User: My target is the N-terminal region of a Pseudomonas pilus formation protein: MKFHAWFLLLIIPAMSAHAEGRNIVVPHDPTGQHALVEKTGAPTNRIVVTRRESLLGVIYSKRVYNCANHTVNLVGTGSTLEIMESAQAVSGMGPVIRDSTAEYIQTEACS

The starting binder is this nanobody: QLQLQESGPGLVKPSETLSLTCTVSGGSISKYGSYWSWIRQPPGKGLEWIGHISYTGSTTYNPSLKNRVTISVDTSKNQFSLKLSSVTAADTAVYYCARIHVLEDPTVSRGQGTLVTVSS

Where does it sit?

Reply: It covers several target strands and the loop carrying L55 and L56. Binder framework and CDR3 residues surround that loop, CDR1 and CDR2 meet target T77 to S79, and CDR3 also reaches target H28 and R52. Numbering runs sequentially along each chain, without an antibody scheme. All structures and binding effects here are computed, not measured.

User: Binder Y32 rests on target L74 and V90, while binder Y35 touches target I59 and hydrogen-bonds to T77 and the G78 backbone. What happens to binding in the Y32F/Y35K variant?

Reply: It is predicted to go down, so the starting design remains the incumbent, our best so far. No reliable pose emerges. Placing a charge beside target I59 may be costly, but the swaps aren't separated.

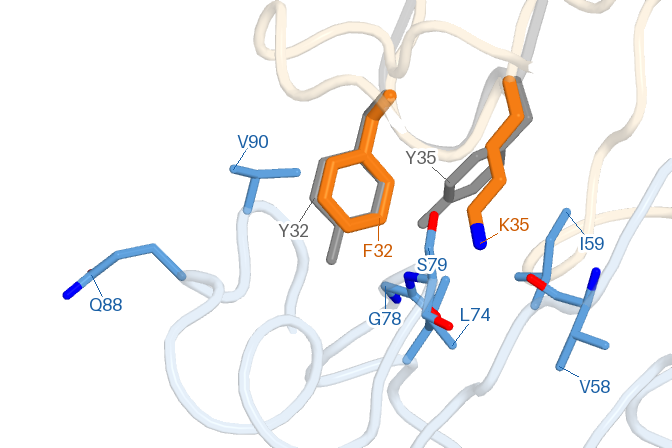
Y32F/Y35K overlaid on the earlier pose near target I59, L74 and V90, with old side chains gray, new ones orange and target residues blue. The close-ups each come from a single predicted structure, whose polar contacts are dashed; the description keeps to bonds found in a majority of the models.

User: Binder S37 only grazes target L56. How does S37R bind compared with the incumbent?

Reply: More weakly, by prediction, so serine stays. The variant can't be placed with confidence, though a long, charged arginine plausibly crowds the target's leucine loop.

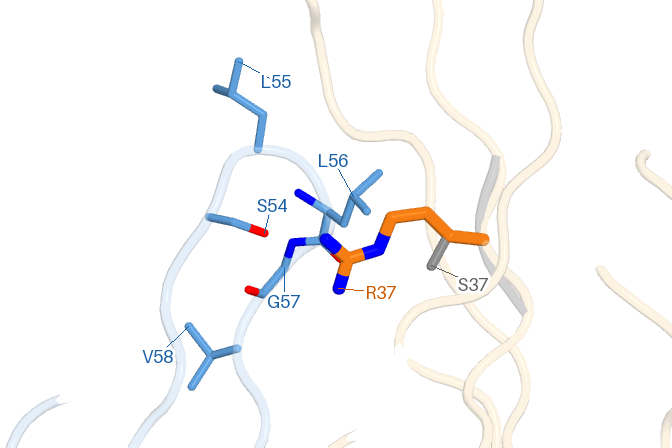
S37R overlaid on the earlier pose beside target L55, L56 and G57.

User: Binder T60 hydrogen-bonds to target S79, and binder L103 leans on target L74. Should T60R/L103Y go into affinity maturation?

Reply: No; it is expected to undermine binding. Both replacements are bulkier and might fit poorly, but without a dependable pose, neither can be singled out.

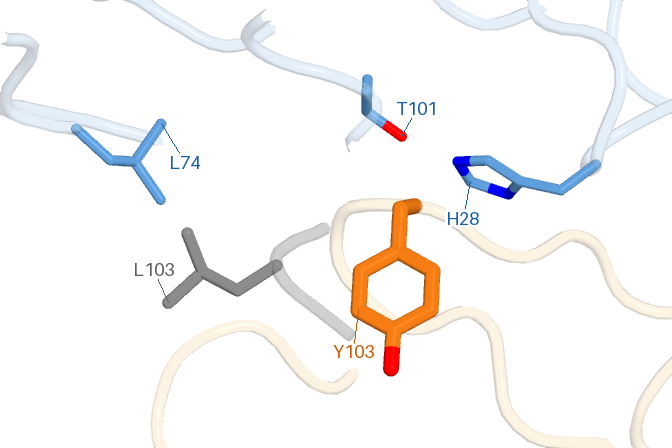
L103Y overlaid on the earlier pose near target H28, L74 and T101.

User: Binder Y35 hydrogen-bonds to target T77 and G78, while binder P106 has no steady contact. What happens with Y35F/P106N?

Reply: Predicted binding goes up, making this the incumbent. Binder F35 gives up those hydrogen bonds but lies against target I59, T77, G78 and S79, and binder N106 meets target R52. Nearby, binder T107 loses its contacts, and binder V102 trades a backbone bond to target R63 for contact with I59. The ring may matter more than its hydroxyl, or removing proline may let CDR3 settle differently.

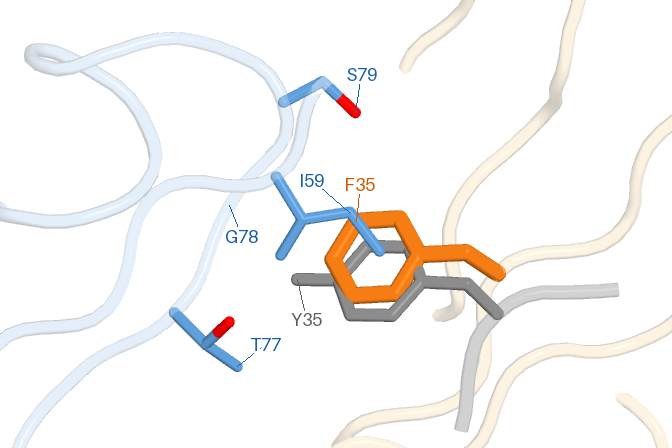
Y35F beside target I59, T77, G78 and S79.

User: Binder Y32 now touches target T77, Q88 and V90, hydrogen-bonding to the Q88 backbone. How does Y32D compare with the incumbent?

Reply: It is modelled to bind more weakly and is dropped. Its placement is uncertain, but a short, charged aspartate probably cannot cover the surface that tyrosine spans.

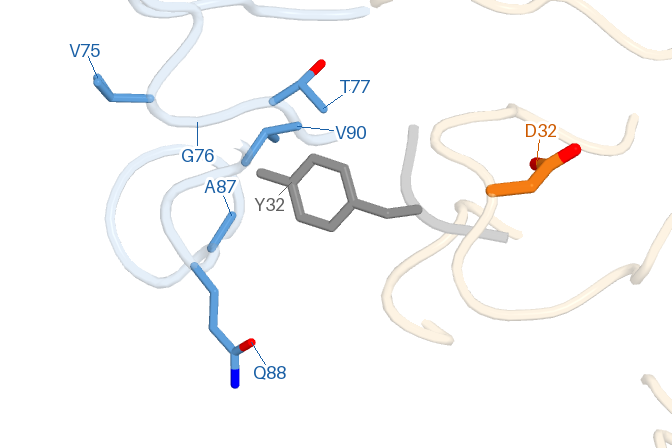
Y32D overlaid on the earlier pose near target T77, Q88 and V90.

User: Binder F35 covers target I59 and T77 through S79. Should F35H be carried forward?

Reply: No; the prediction is weaker binding, with no trustworthy pose. Histidine keeps a ring, but a smaller, more polar one that may suit target I59 and the methyl group of T77 less well.

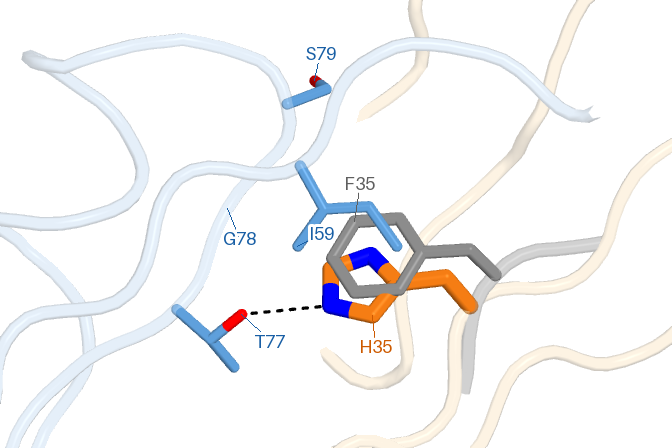
F35H beside target I59, T77, G78 and S79.

User: Binder D105 hydrogen-bonds to target H28 and T101 and touches S100. What happens if it changes along with that same phenylalanine, in F35H/D105Q?

Reply: Computed binding falls sharply, and the incumbent stands. No clear pose emerges, but the drop exceeds that of F35H alone, suggesting that the aspartate matters. Its compact, charged carboxylate may accept hydrogen bonds around target T101 better than neutral glutamine can.

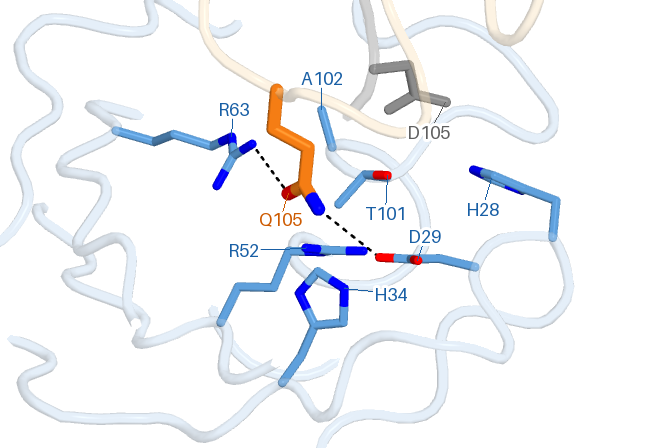
D105Q among target H28, R52, R63 and T101.

User: Binder Y32 contacts target T77, Q88 and V90, and binder N106 contacts target R52. Describe how Y32Q/N106G binds relative to the incumbent.

Reply: It is predicted to bind less tightly, so neither swap stays. Binder Q32 retains only target V90, and binder G106 just brushes target H28. Binder V102 regains its bond to target R63, but binder Y55 loses target T77. Thinner packing overall is a plausible cause, and either swap could contribute.

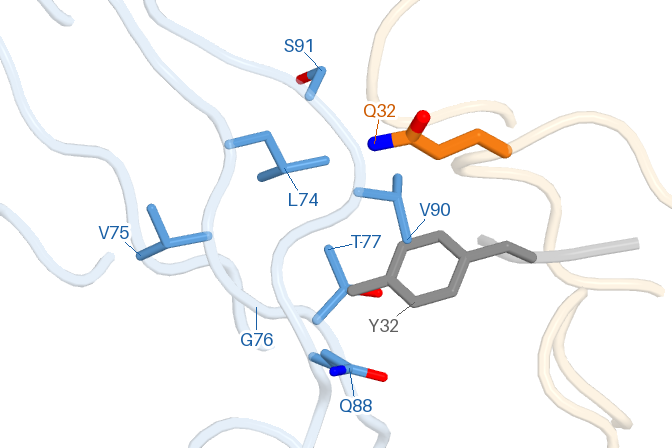
Y32Q near target T77, Q88 and V90.

User: Binder I100 sits against target L56 and I59, and binder V108 also touches that leucine. Should I100F/V108P go into the maturation round?

Reply: Yes; it is expected to boost binding and becomes the incumbent. Binder F100 meets target R52 and I59, while binder P108 keeps the contact with target L56. Binder V102 shifts from target I59 to T77, and binder N106 leaves target R52. The aromatic face may suit the flat end of arginine, and proline may stiffen CDR3, but the credit belongs to the pair.

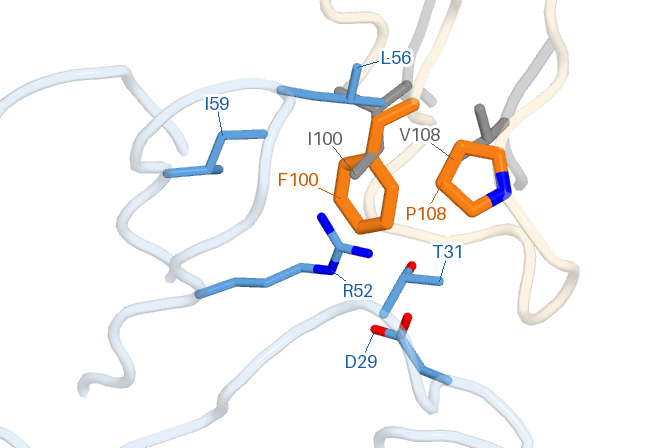
I100F/V108P beside target R52, L56 and I59.

User: Binder F35 lies on target I59, T77 and G78, and binder S37 now touches target L56 and hydrogen-bonds to its backbone. What happens with F35Y/S37W?

Reply: Predicted binding drops steeply, so both swaps are discarded. There is no reliable pose to inspect. Tryptophan removes the serine hydroxyl and probably overfills its space, though the restored tyrosine may also cost something.

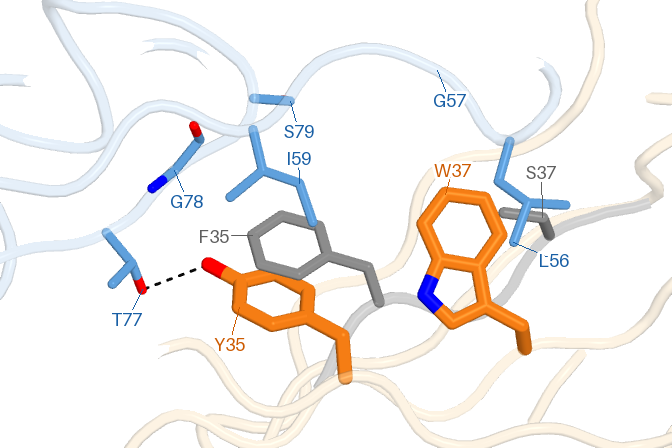
F35Y/S37W near target L56, I59 and T77.

User: Starting from those same contacts, how does F35R/S37F compare with the incumbent?

Reply: It is modelled to bind far more weakly and is set aside, again without a convincing pose. Charge beside target I59 and bulk beside target L56 are both suspects. Arginine, tryptophan and phenylalanine at binder position 37 all appear in losing variants, consistent with a tight space.

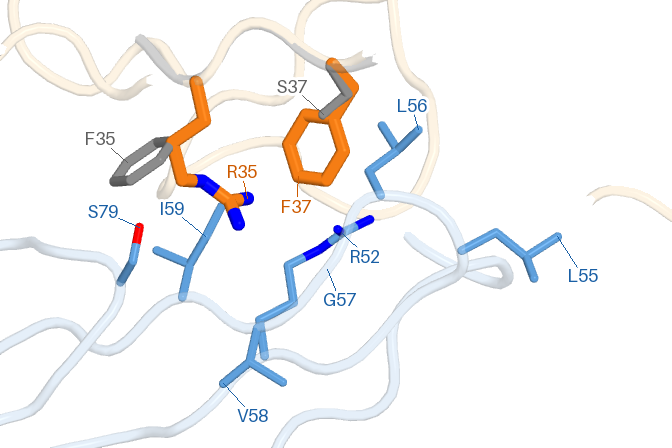
F35R/S37F overlaid on the earlier pose near target L56, G57 and I59.

User: Binder F35 and F100 share target I59, and the latter also meets target R52. Should F35Y/F100L go forward?

Reply: No; it is predicted to undermine binding severely. Yet binder L100 keeps both target partners, binder Y35 hydrogen-bonds to target T77 and the G78 backbone, and binder T60 regains its bond to target S79. These contacts don't explain the loss. Perhaps leucine fills the space less fully, or stripping water from the tyrosine hydroxyl costs more than its bonds repay.

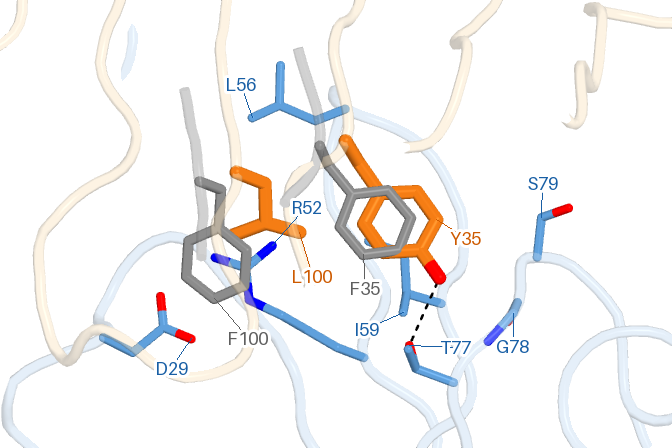
F35Y/F100L among target R52, I59, T77 and G78.

User: Binder V102 rests on target T77. What happens to binding with V102L?

Reply: It is computed to fall a long way, so valine stays. The pose is unresolved. Both side chains are nonpolar, which points to shape: leucine reaches farther and lacks the branch near the backbone that may help set this loop's conformation.

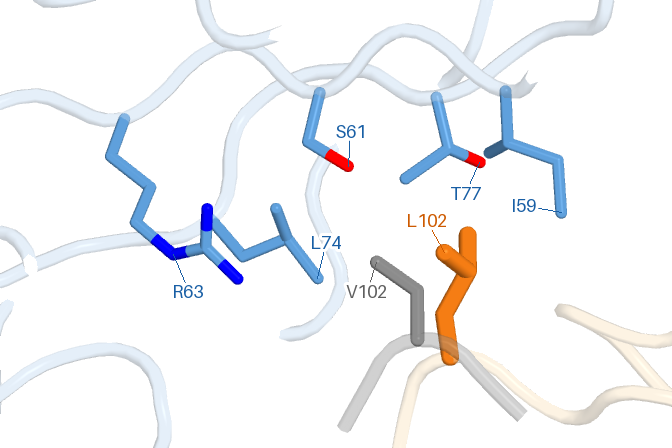
V102L near target I59, R63, L74 and T77.

User: Binder Y55 also lies against target T77. How does Y55F bind compared with the incumbent?

Reply: More tightly, by prediction, and it takes over as incumbent. Binder F55 still touches target T77, so the contacts offer no explanation. One possibility is that the ring does the useful work, while the hydroxyl is partly buried without a bonding partner.

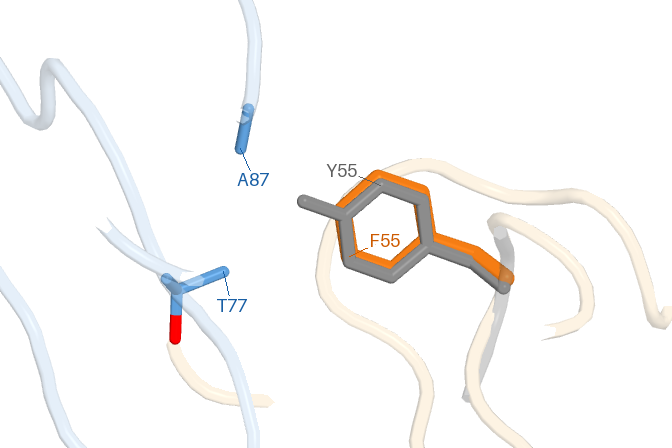
Y55F beside target T77 and A87.

User: Binder G33 makes only glancing contact with target T77. Should G33N join the maturation round?

Reply: No; a large loss of binding is expected. Binder N33 merely skims target L74, T77 and V90. Binder V102 gains target L74, but binder Y32 stops packing against target Q88. Glycine may permit a backbone shape that positions the neighboring tyrosine.

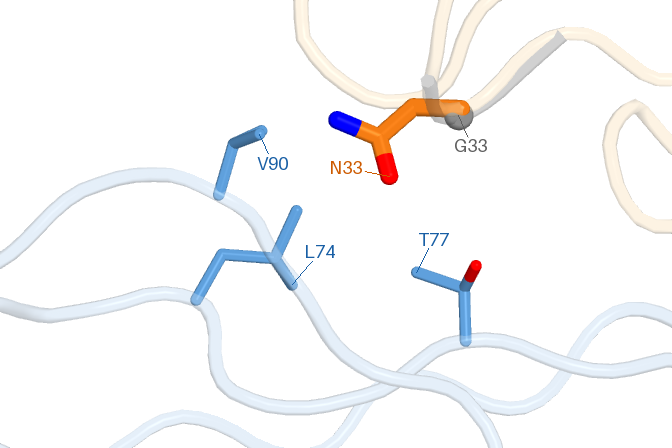
G33N near target L74, T77 and V90.

User: Binder F55 touches target T77, and binder L103 touches target L74. What happens with F55Y/L103H?

Reply: Predicted binding goes far down, leaving the incumbent in place. Both contacts persist, and target R63 even gains hydrogen bonds from binder H103 and the binder V102 backbone, so the contacts don't account for it. F55Y undoes an earlier gain, and the size of the drop suggests that polar histidine is also a poorer partner for target L74.

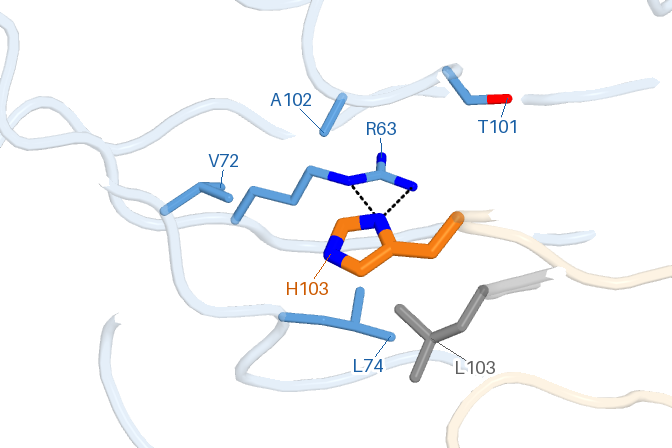
L103H near target R63, L74 and T101.

User: Binder T107 has no lasting contact with the target. How does T107G compare with the incumbent?

Reply: It is modelled to bind more tightly and is kept. Binder G107 only brushes target H28 and D29, but binder D105 gains a hydrogen bond from its backbone to target H28 while losing packing against T101. The benefit may be indirect, with glycine letting the loop bend to seat the aspartate.

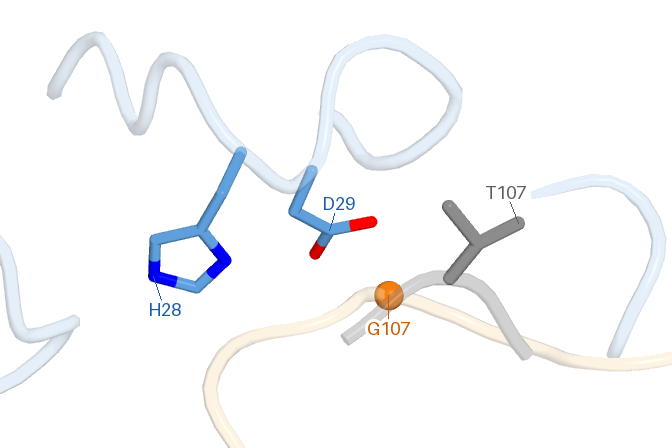
T107G beside target H28 and D29.

User: Which design is best overall?

Reply: The one carrying Y35F/Y55F/I100F/P106N/T107G/V108P. It is predicted to bind far better than the start, with a confidently modelled interface. Its sequence is: QLQLQESGPGLVKPSETLSLTCTVSGGSISKYGSFWSWIRQPPGKGLEWIGHISFTGSTTYNPSLKNRVTISVDTSKNQFSLKLSSVTAADTAVYYCARFHVLEDNGPSRGQGTLVTVSS

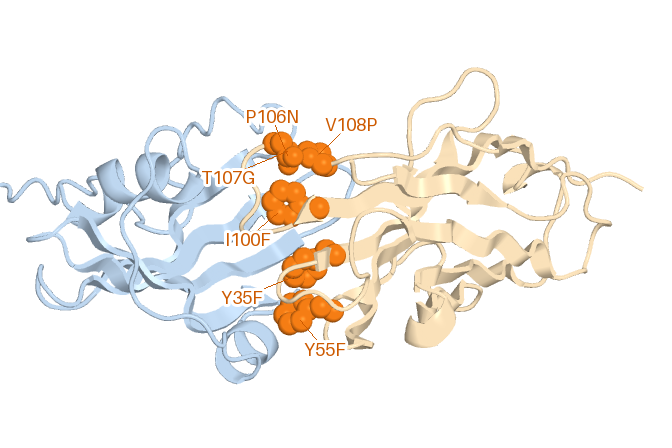
The final complex, with the target pale blue, the binder pale orange and side chains that differ from the start as orange spheres.

User: What does this target want from a binder?

Reply: The predictions favor aromatic and nonpolar cover over its strands. Binder F35 and F100 flank target I59, binder F55 and V102 meet target T77, and binder L103 rests on target L74. Binder L47, W49, A98 and P108 surround the target's L55 and L56 loop.

They also favor keeping specific polar anchors. In the final model, binder Y32 lays its ring on the target and bonds to the backbone of target T77, A87 and A89. The small binder S37 bonds to the target L56 backbone, and the acidic binder D105 to target H28 and T101. Glycine is preferred at binder positions 33 and 107, probably for loop shape.

They argue against bulk at binder position 37, leucine at 102, and charged or more polar replacements for the rings at 32 and 35. Extra hydrogen bonds alone are a poor guide here, since several variants gain them while losing predicted affinity.